Shaping a minibinder against a helical face of a toxin deaminase

The surface this binder covers is formed by two target helices and the loop between them. It is rich in alanine, valine and leucine, with arginines and histidines among them. The target is a nucleic acid/nucleotide deaminase of a polymorphic toxin system from Micromonosporaceae, and the sequence shown may be just one domain of it.

Target sequence: MSMASVAAGLRTVLDGIARTRAGAAAGVEAAIRARDRLTAVTASSRHPLVDQALQHVTAAIERLQVADRDAALAASALVAYGRTLGISLPVPPPVSAPTRGAAPVPSWIRQTGQDLPTRPDDHGPTHGQAFDSTGRPLSAEPWRSGRNIASTSDLRPIPGLKGFPWTLTDHVESRAAQQMRRPGAPREVSLVVNKEPCTDDPYGCDRILRHIIPAGSRLTIYVRDPDAPAGVRTVGQYEGTGKGIVS

Starting binder: MEEPSSSKEELIARFFLFLAPISQNGSIETSIKAFKMAADILDNFESMTEEQLRDRLEKIIRELEELQ

Here is the predicted structure of the unmutated complex.
Amino acid sequence: MSMASVAAGLRTVLDGIARTRAGAAAGVEAAIRARDRLTAVTASSRHPLVDQALQHVTAAIERLQVADRDAALAASALVAYGRTLGISLPVPPPVSAPTRGAAPVPSWIRQTGQDLPTRPDDHGPTHGQAFDSTGRPLSAEPWRSGRNIASTSDLRPIPGLKGFPWTLTDHVESRAAQQMRRPGAPREVSLVVNKEPCTDDPYGCDRILRHIIPAGSRLTIYVRDPDAPAGVRTVGQYEGTGKGIVS
Amino acid sequence: MEEPSSSKEELIARFFLFLAPISQNGSIETSIKAFKMAADILDNFESMTEEQLRDRLEKIIRELEELQ
Repeated sequence: MSMASVAAGLRTVLDGIARTRAGAAAGVEAAIRARDRLTAVTASSRHPLVDQALQHVTAAIERLQVADRDAALAASALVAYGRTLGISLPVPPPVSAPTRGAAPVPSWIRQTGQDLPTRPDDHGPTHGQAFDSTGRPLSAEPWRSGRNIASTSDLRPIPGLKGFPWTLTDHVESRAAQQMRRPGAPREVSLVVNKEPCTDDPYGCDRILRHIIPAGSRLTIYVRDPDAPAGVRTVGQYEGTGKGIVS
Repeated sequence: MEEPSSSKEELIARFFLFLAPISQNGSIETSIKAFKMAADILDNFESMTEEQLRDRLEKIIRELEELQ
């Protein structure tokens, strides 16, 4: 079998996966709309069929989301296989953000949460590692918090917020945002950390982080949590506004 | 004995119960189509009479059975 024939076959399978995934995403949106509408039109009903119908729609949403995640994994495996043969294949679209069904935490997020250094007595630097939507790490090693791990040279005071947070240079979250500002950076990034981002600080991530992420990009932060079923939990999703970035 | 059995709420709930085996055992493609049709009906739910809803749902059920 020629390499041209193998490449054509892989591209055909990837195209089929992409069409199935686009359909599944549209189906999830339709099913959520149907569930919301069913709830609204039956709000005064106690009929047991209504409760059963709502349970079935919820299960269908979960099944479609699992199918999308499985298809994404298959596509990623095909891309990786093609790369070993010298064949360049299109990168699969990211898995959609969870809506109403619990999405499983990807294995590479769970594994990273296990592998990050522990912080005995809640002391020591924060460690974090960021990934694109396919699980490719943005750095060879996890980042550690510390002086000047992130550049602020392309940042400006954020309109409507007082002050400029001098500690931005020291946080792994800021380093992830810096990577997302680089040309050609992935638009979807996941960051796994071993310490919850500070929300009490007037310069904490909740106030600032989304404004130093480019518009159209998204950062999802997971924290190691041994009590969570997956060993990690989502701390936040930050849709970038770009308001703190020099254009 | 039997409630007015043809209320719109009962009809739509029965339709979603018909969808359950399709969504559990049928193709992903058929499930997607079924939920798009359901959402479209529910967008017009208030403006439909009970008879219009029944007729529309019966057409959709036949169409989905043909895809099985």

The binder is a 68-residue miniprotein that meets the target with its first two helices. All structures and outcomes here are computed by structure prediction, not measured. Each round makes one or more swaps in the parent sequence, the best design so far, and is judged against it.

Round 1 makes the swap F16N in the binder's first helix, where F16 rests against target A34, L38, A53 and V57, bridging both target helices. The modelled interface deteriorates, and the binder can no longer be placed reliably. A short, polar asparagine is probably a poor substitute for an aromatic ring on a patch made entirely of hydrocarbon side chains.

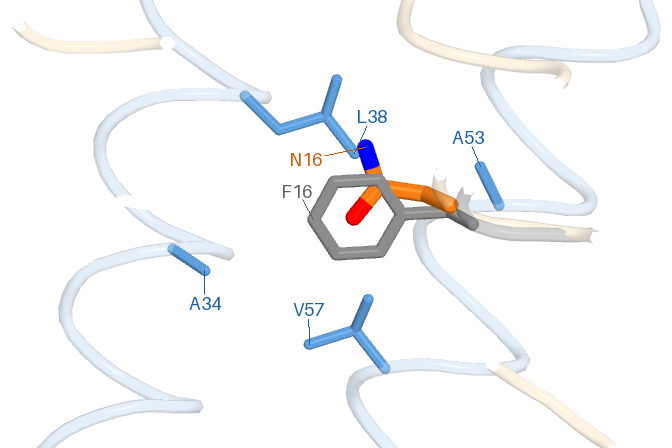
F16N beside target A34, L38, A53 and V57, with the old side chain in gray, the new one in orange and the target's residues in blue. Each close-up shows one of several predicted models, with close polar atoms joined by dashes; the discussion ignores those that don't recur across predictions.

Round 2 tries F16Q, replacing the same ring on the same patch. By the model, this design is less likely to bind, and its position on the target is uncertain. Glutamine reaches farther than asparagine, but burying its amide would presumably still cost hydrogen bonds to water that these target side chains cannot replace.

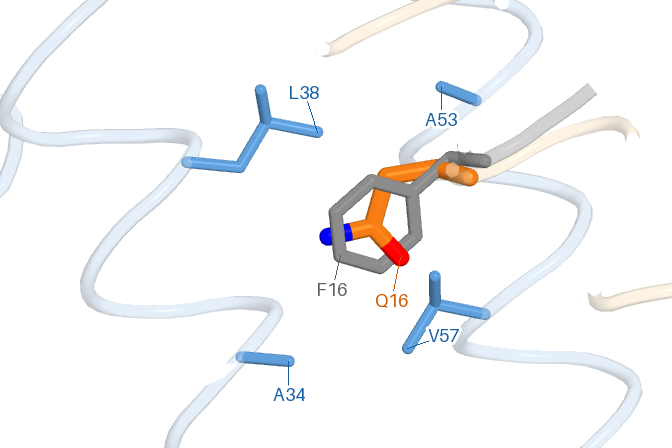
F16Q with target A34, L38, A53 and V57.

Round 3 moves one turn back along the helix with I12W. Binder I12 lies against target L38. The modelled interface deteriorates, leaving no dependable arrangement to inspect. Both side chains are hydrophobic, so the likely difficulty is fitting a broad, rigid indole into the space of an isoleucine.

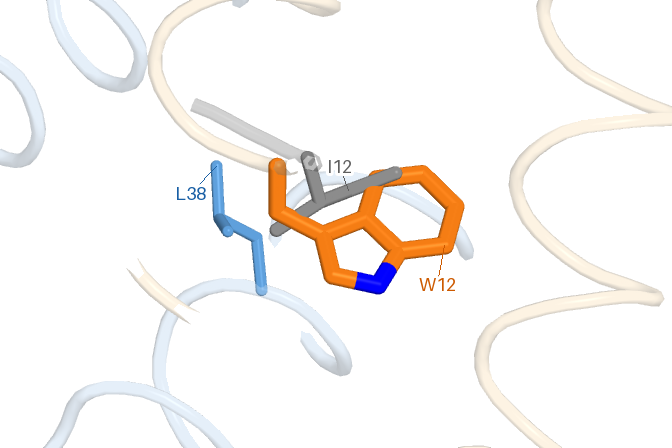
I12W with target L38.

Round 4 combines F35Y, D43E and E46L in the binder's second helix. F35 sits on target A30, A31, V57 and A60, D43 forms a salt bridge with target R37, and E46 only grazes target V41. The modelled interface is about as good as before, and the parent sequence stays. Y35 keeps the ring's contacts except A30, E43 pairs with target R33 instead, and L46 finds no lasting partner. Retaining an aromatic ring and a salt bridge may be why so little changes.

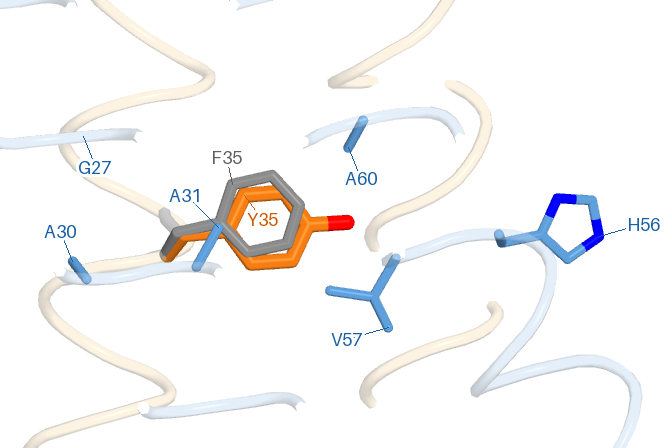
F35Y with target G27, A30, A31, H56, V57 and A60.

Round 5 brings together L17A, F35L and A39V. Binder L17 contacts target L49 and Q52, F35 covers the patch around target A31 and A60, and A39 brushes target A30, R33 and A34. The model rates the design less likely to bind and cannot settle on a placement. Shrinking two hydrophobic side chains may remove packing, while valine may crowd a close approach between helices, but these effects cannot be separated.

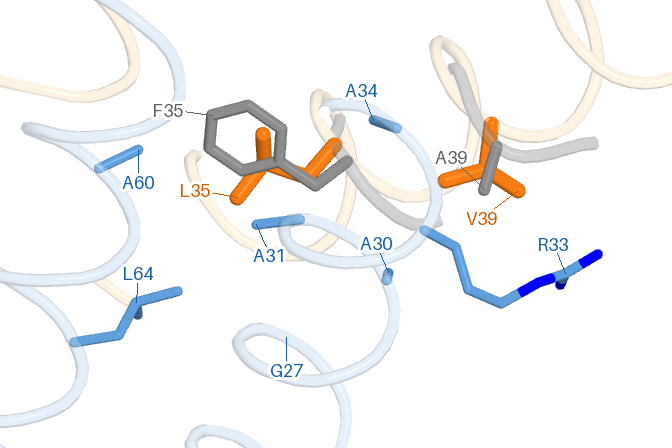
F35L and A39V with target G27, A30, A31, R33, A34, A60 and L64.

Round 6 tests F16M, again replacing the ring that spans target A34, L38, A53 and V57. The predicted likelihood of binding is essentially unchanged, and the swap is not kept. M16 makes only light contact with L38, A53 and V57, while binder L17 gains packing against target A53. A long, flexible, nonpolar side chain seems an adequate stand-in, perhaps with help from its neighbour.

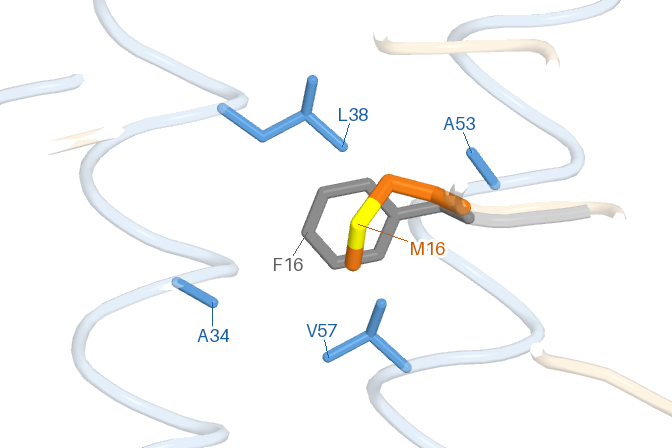
F16M with target A34, L38, A53 and V57.

Round 7 puts F16V over that same hydrophobic patch. The modelled interface deteriorates, with no trustworthy picture of the complex. Set beside methionine, this suggests that being nonpolar is not enough: valine branches close to the backbone and probably cannot reach across the patch.

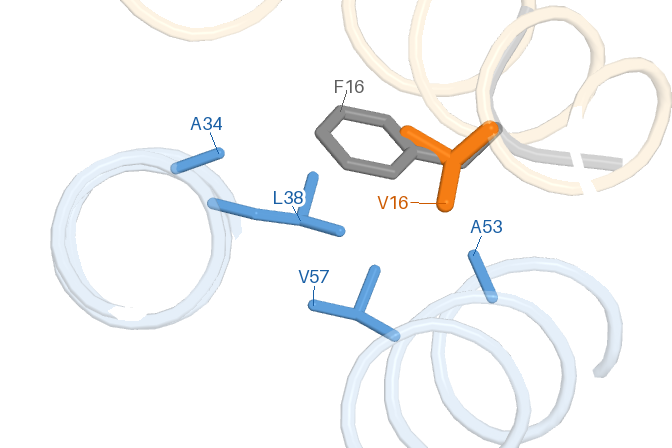
F16V with target A34, L38, A53 and V57.

Round 8 makes L17M, I22F and D43N. In the parent sequence, L17 leans on target L49 and Q52, I22 skims target R63, and D43 pairs with target R37. Binding becomes less likely by the model, and the new contacts cannot be read with confidence. Neutral asparagine cannot keep the salt bridge, which is one plausible cost, though either of the other swaps could contribute.

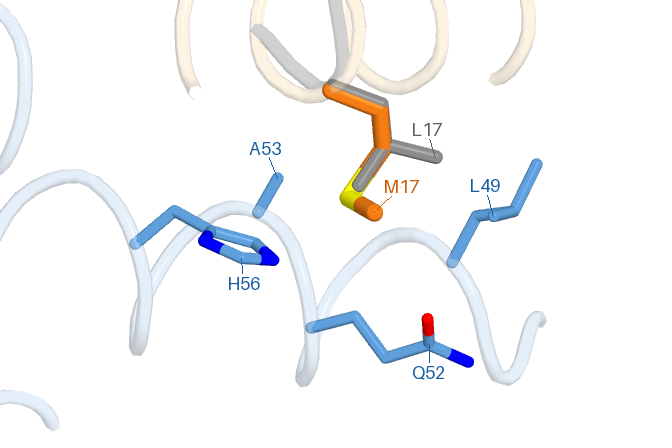
L17M with target L49, Q52, A53 and H56.

Round 9 combines Q24N, F35M and K36L. Binder Q24 lightly touches target H56 and R63, F35 lies on target A30, A31, V57 and A60, and K36 just reaches target A26 and A30. The modelled interface holds roughly level, so the parent sequence is retained. N24 adds glancing contacts with target A59 and A60, M35 packs against A31 and A60, and L36 touches what lysine did. Binder F16 loses target A34. Methionine again appears able to replace a ring, at least in this company.

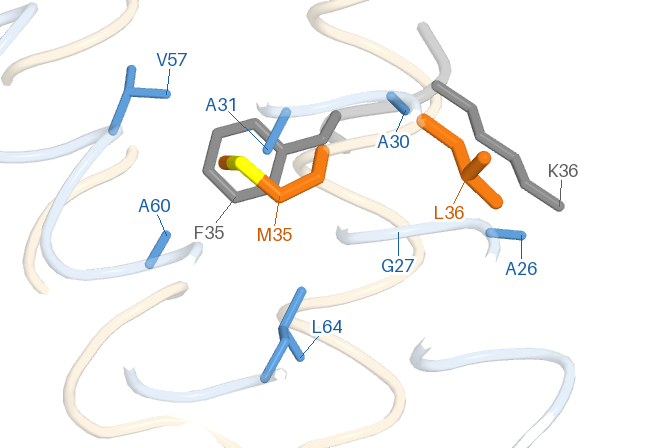
F35M and K36L with target A26, G27, A30, A31, V57, A60 and L64.

Round 10 introduces E9R, G26N and I32L. Binder E9 rests on target T42, the backbone of G26, in a loop, hydrogen-bonds to target R63, and I32, in the second helix, lies over target G23 and G27. The modelled interface deteriorates, and no reliable placement emerges. A reversed charge, a less flexible loop and a reshaped hydrophobic side chain are all possible causes.

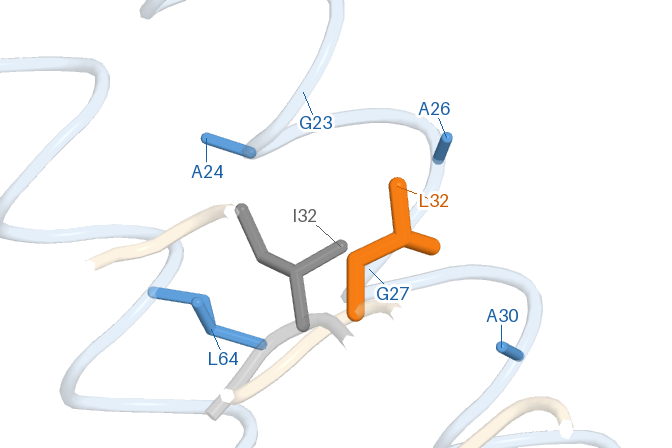
I32L with target G23, A24, A26, G27, A30 and L64.

Round 11 takes E9R alone, changing the first-helix glutamate next to target T42. This design is also less likely to bind by the model, which leaves its position unresolved. Arginine's length or positive charge may suit this spot poorly. Since E9R is harmful by itself, the previous round says little about G26N or I32L.

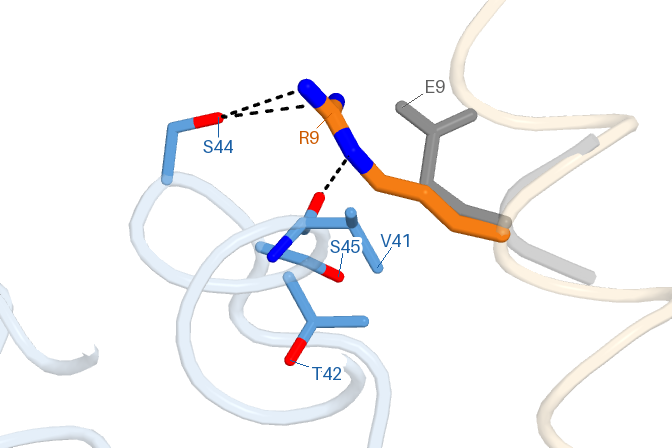
E9R with target V41, T42, S44 and S45.

Round 12 makes I32V, shortening the side chain that lies over target G23 and G27. The modelled interface improves greatly, and this design becomes the parent sequence. V32 now sits on target A26 and G27, and binder I28 takes up G23. Target R63 loses its backbone hydrogen bonds with binder S23 and G26, but gains a different hydrogen bond with S23 and packing from Q24. Farther away, binder L42 loses target A34. Glycines leave a helix backbone exposed, so a smaller partner plausibly lets the two proteins seat together better. Removing just one carbon shifts contacts well beyond the swapped residue.

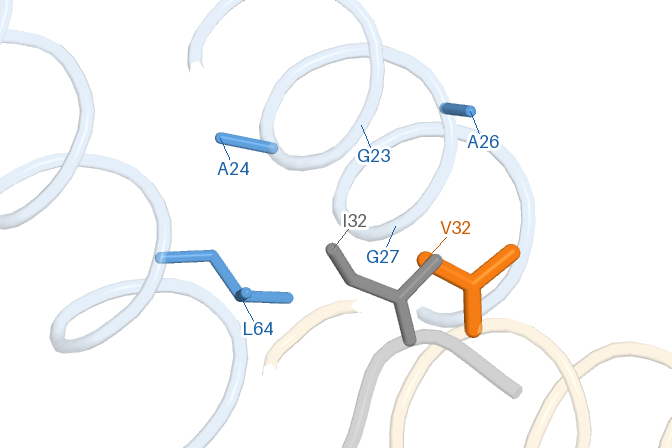
I32V with target G23, A24, A26, G27 and L64.

Round 13 applies S5R, E9V and A20S along the first helix. S5 has no persistent partner, E9 touches target T42 and in this parent also hydrogen-bonds to target S45, and A20 rests against target H56. By the model, the design is more likely to bind, and all three swaps are carried forward. R5 hydrogen-bonds to the backbone of target V41, V9 keeps T42 while giving up S45, and S20 adds a hydrogen bond to its packing against H56. The new polar contacts may explain the gain, but no single swap can take the credit.

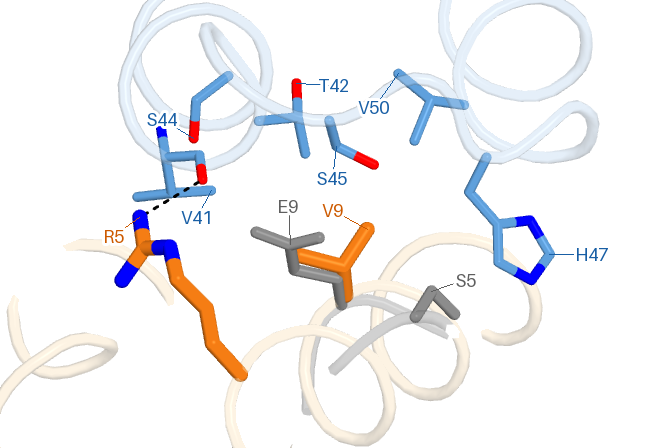
E9V and S5R with target V41, T42, S44, S45, H47 and V50.

Round 14 tries S6E, F16L and R54E. Neither S6 in the first helix nor R54 in the third regularly meets the target, while F16 still spans target A34, L38, A53 and V57. The modelled interface deteriorates, and the swaps are dropped. E6 hydrogen-bonds to target S45 and E54 stays out of contact, but L16 no longer packs against A34. Binder I12 also loses target L38, and binder L42 trades target V41 for A34. Thinner coverage of the hydrophobic patch is a reasonable suspect, although the charge reversal at position 54 could matter too.

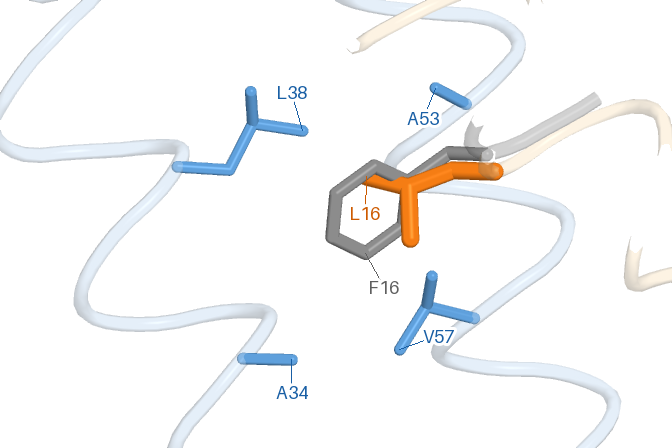
F16L with target A34, L38, A53 and V57.

Round 15 tries S6E with K36R and L57I. Binder S6 and the third-helix L57 lack stable target contacts, and K36 only grazes target A30. The modelled interface improves, and all three swaps enter the parent sequence. E6 again hydrogen-bonds to target S45, R36 lightly touches target A26 and A30, and I57 remains off the interface. Binder V32 loses its packing against target G27. Engaging S45 in the target's loop is the most visible explanation, but S6E is never tested alone.

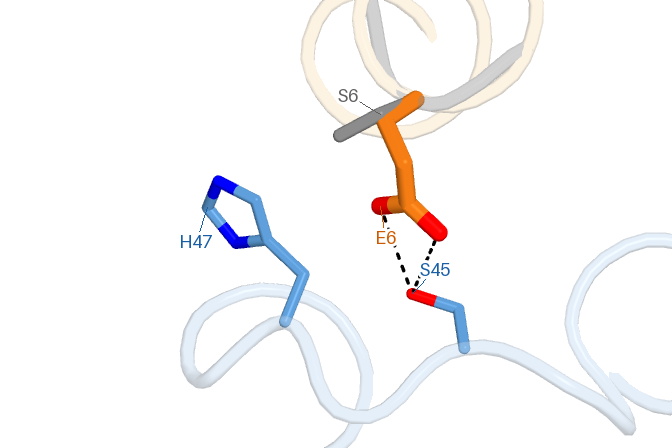
S6E with target S45 and H47.

The best design overall carries S5R, S6E, E9V, A20S, I32V, K36R and L57I. Its interface is predicted with confidence, and by the model it is far more likely to bind than the starting design.

Final binder: MEEPRESKVELIARFFLFLSPISQNGSIETSVKAFRMAADILDNFESMTEEQLRDRIEKIIRELEELQ

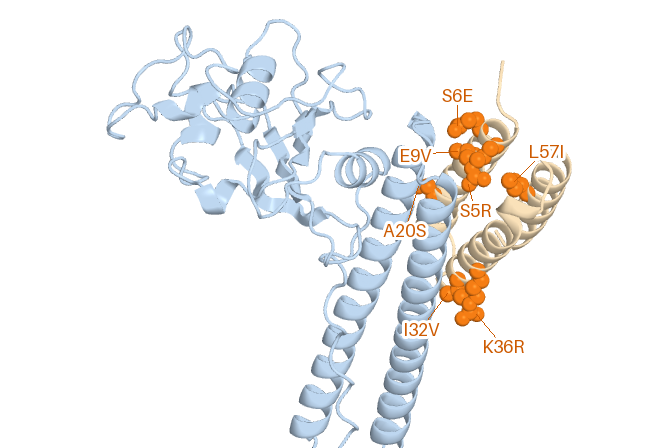
The whole final complex, with the target in pale blue, the binder in pale orange and the side chains that differ from the start as orange spheres.

The predictions favor a binder with large nonpolar side chains bridging the two target helices: F16 over target A34, L38, A53 and V57, and F35 over target A30, A31, A34, V57 and A60. Methionine is tolerated at position 16, as are methionine and tyrosine at 35 in the combinations tried. Binder I12, A13, L17, I28 and L42 extend this hydrophobic core. At binder position 32, facing the glycine-rich stretch of the target, the smaller valine is strongly preferred to isoleucine.

Around the core, the favored design places V9 against target T42 and supplies polar partners: R5 for the backbone of target V41, E6 for target S45, S20 for target H56, S23 for target R63 and D43 for target R37. Support for these comes from modelled contacts and grouped swaps. The clearest things to avoid, each disfavored by the model on its own, are an amide or a short valine at binder position 16, tryptophan at 12 and arginine at 9.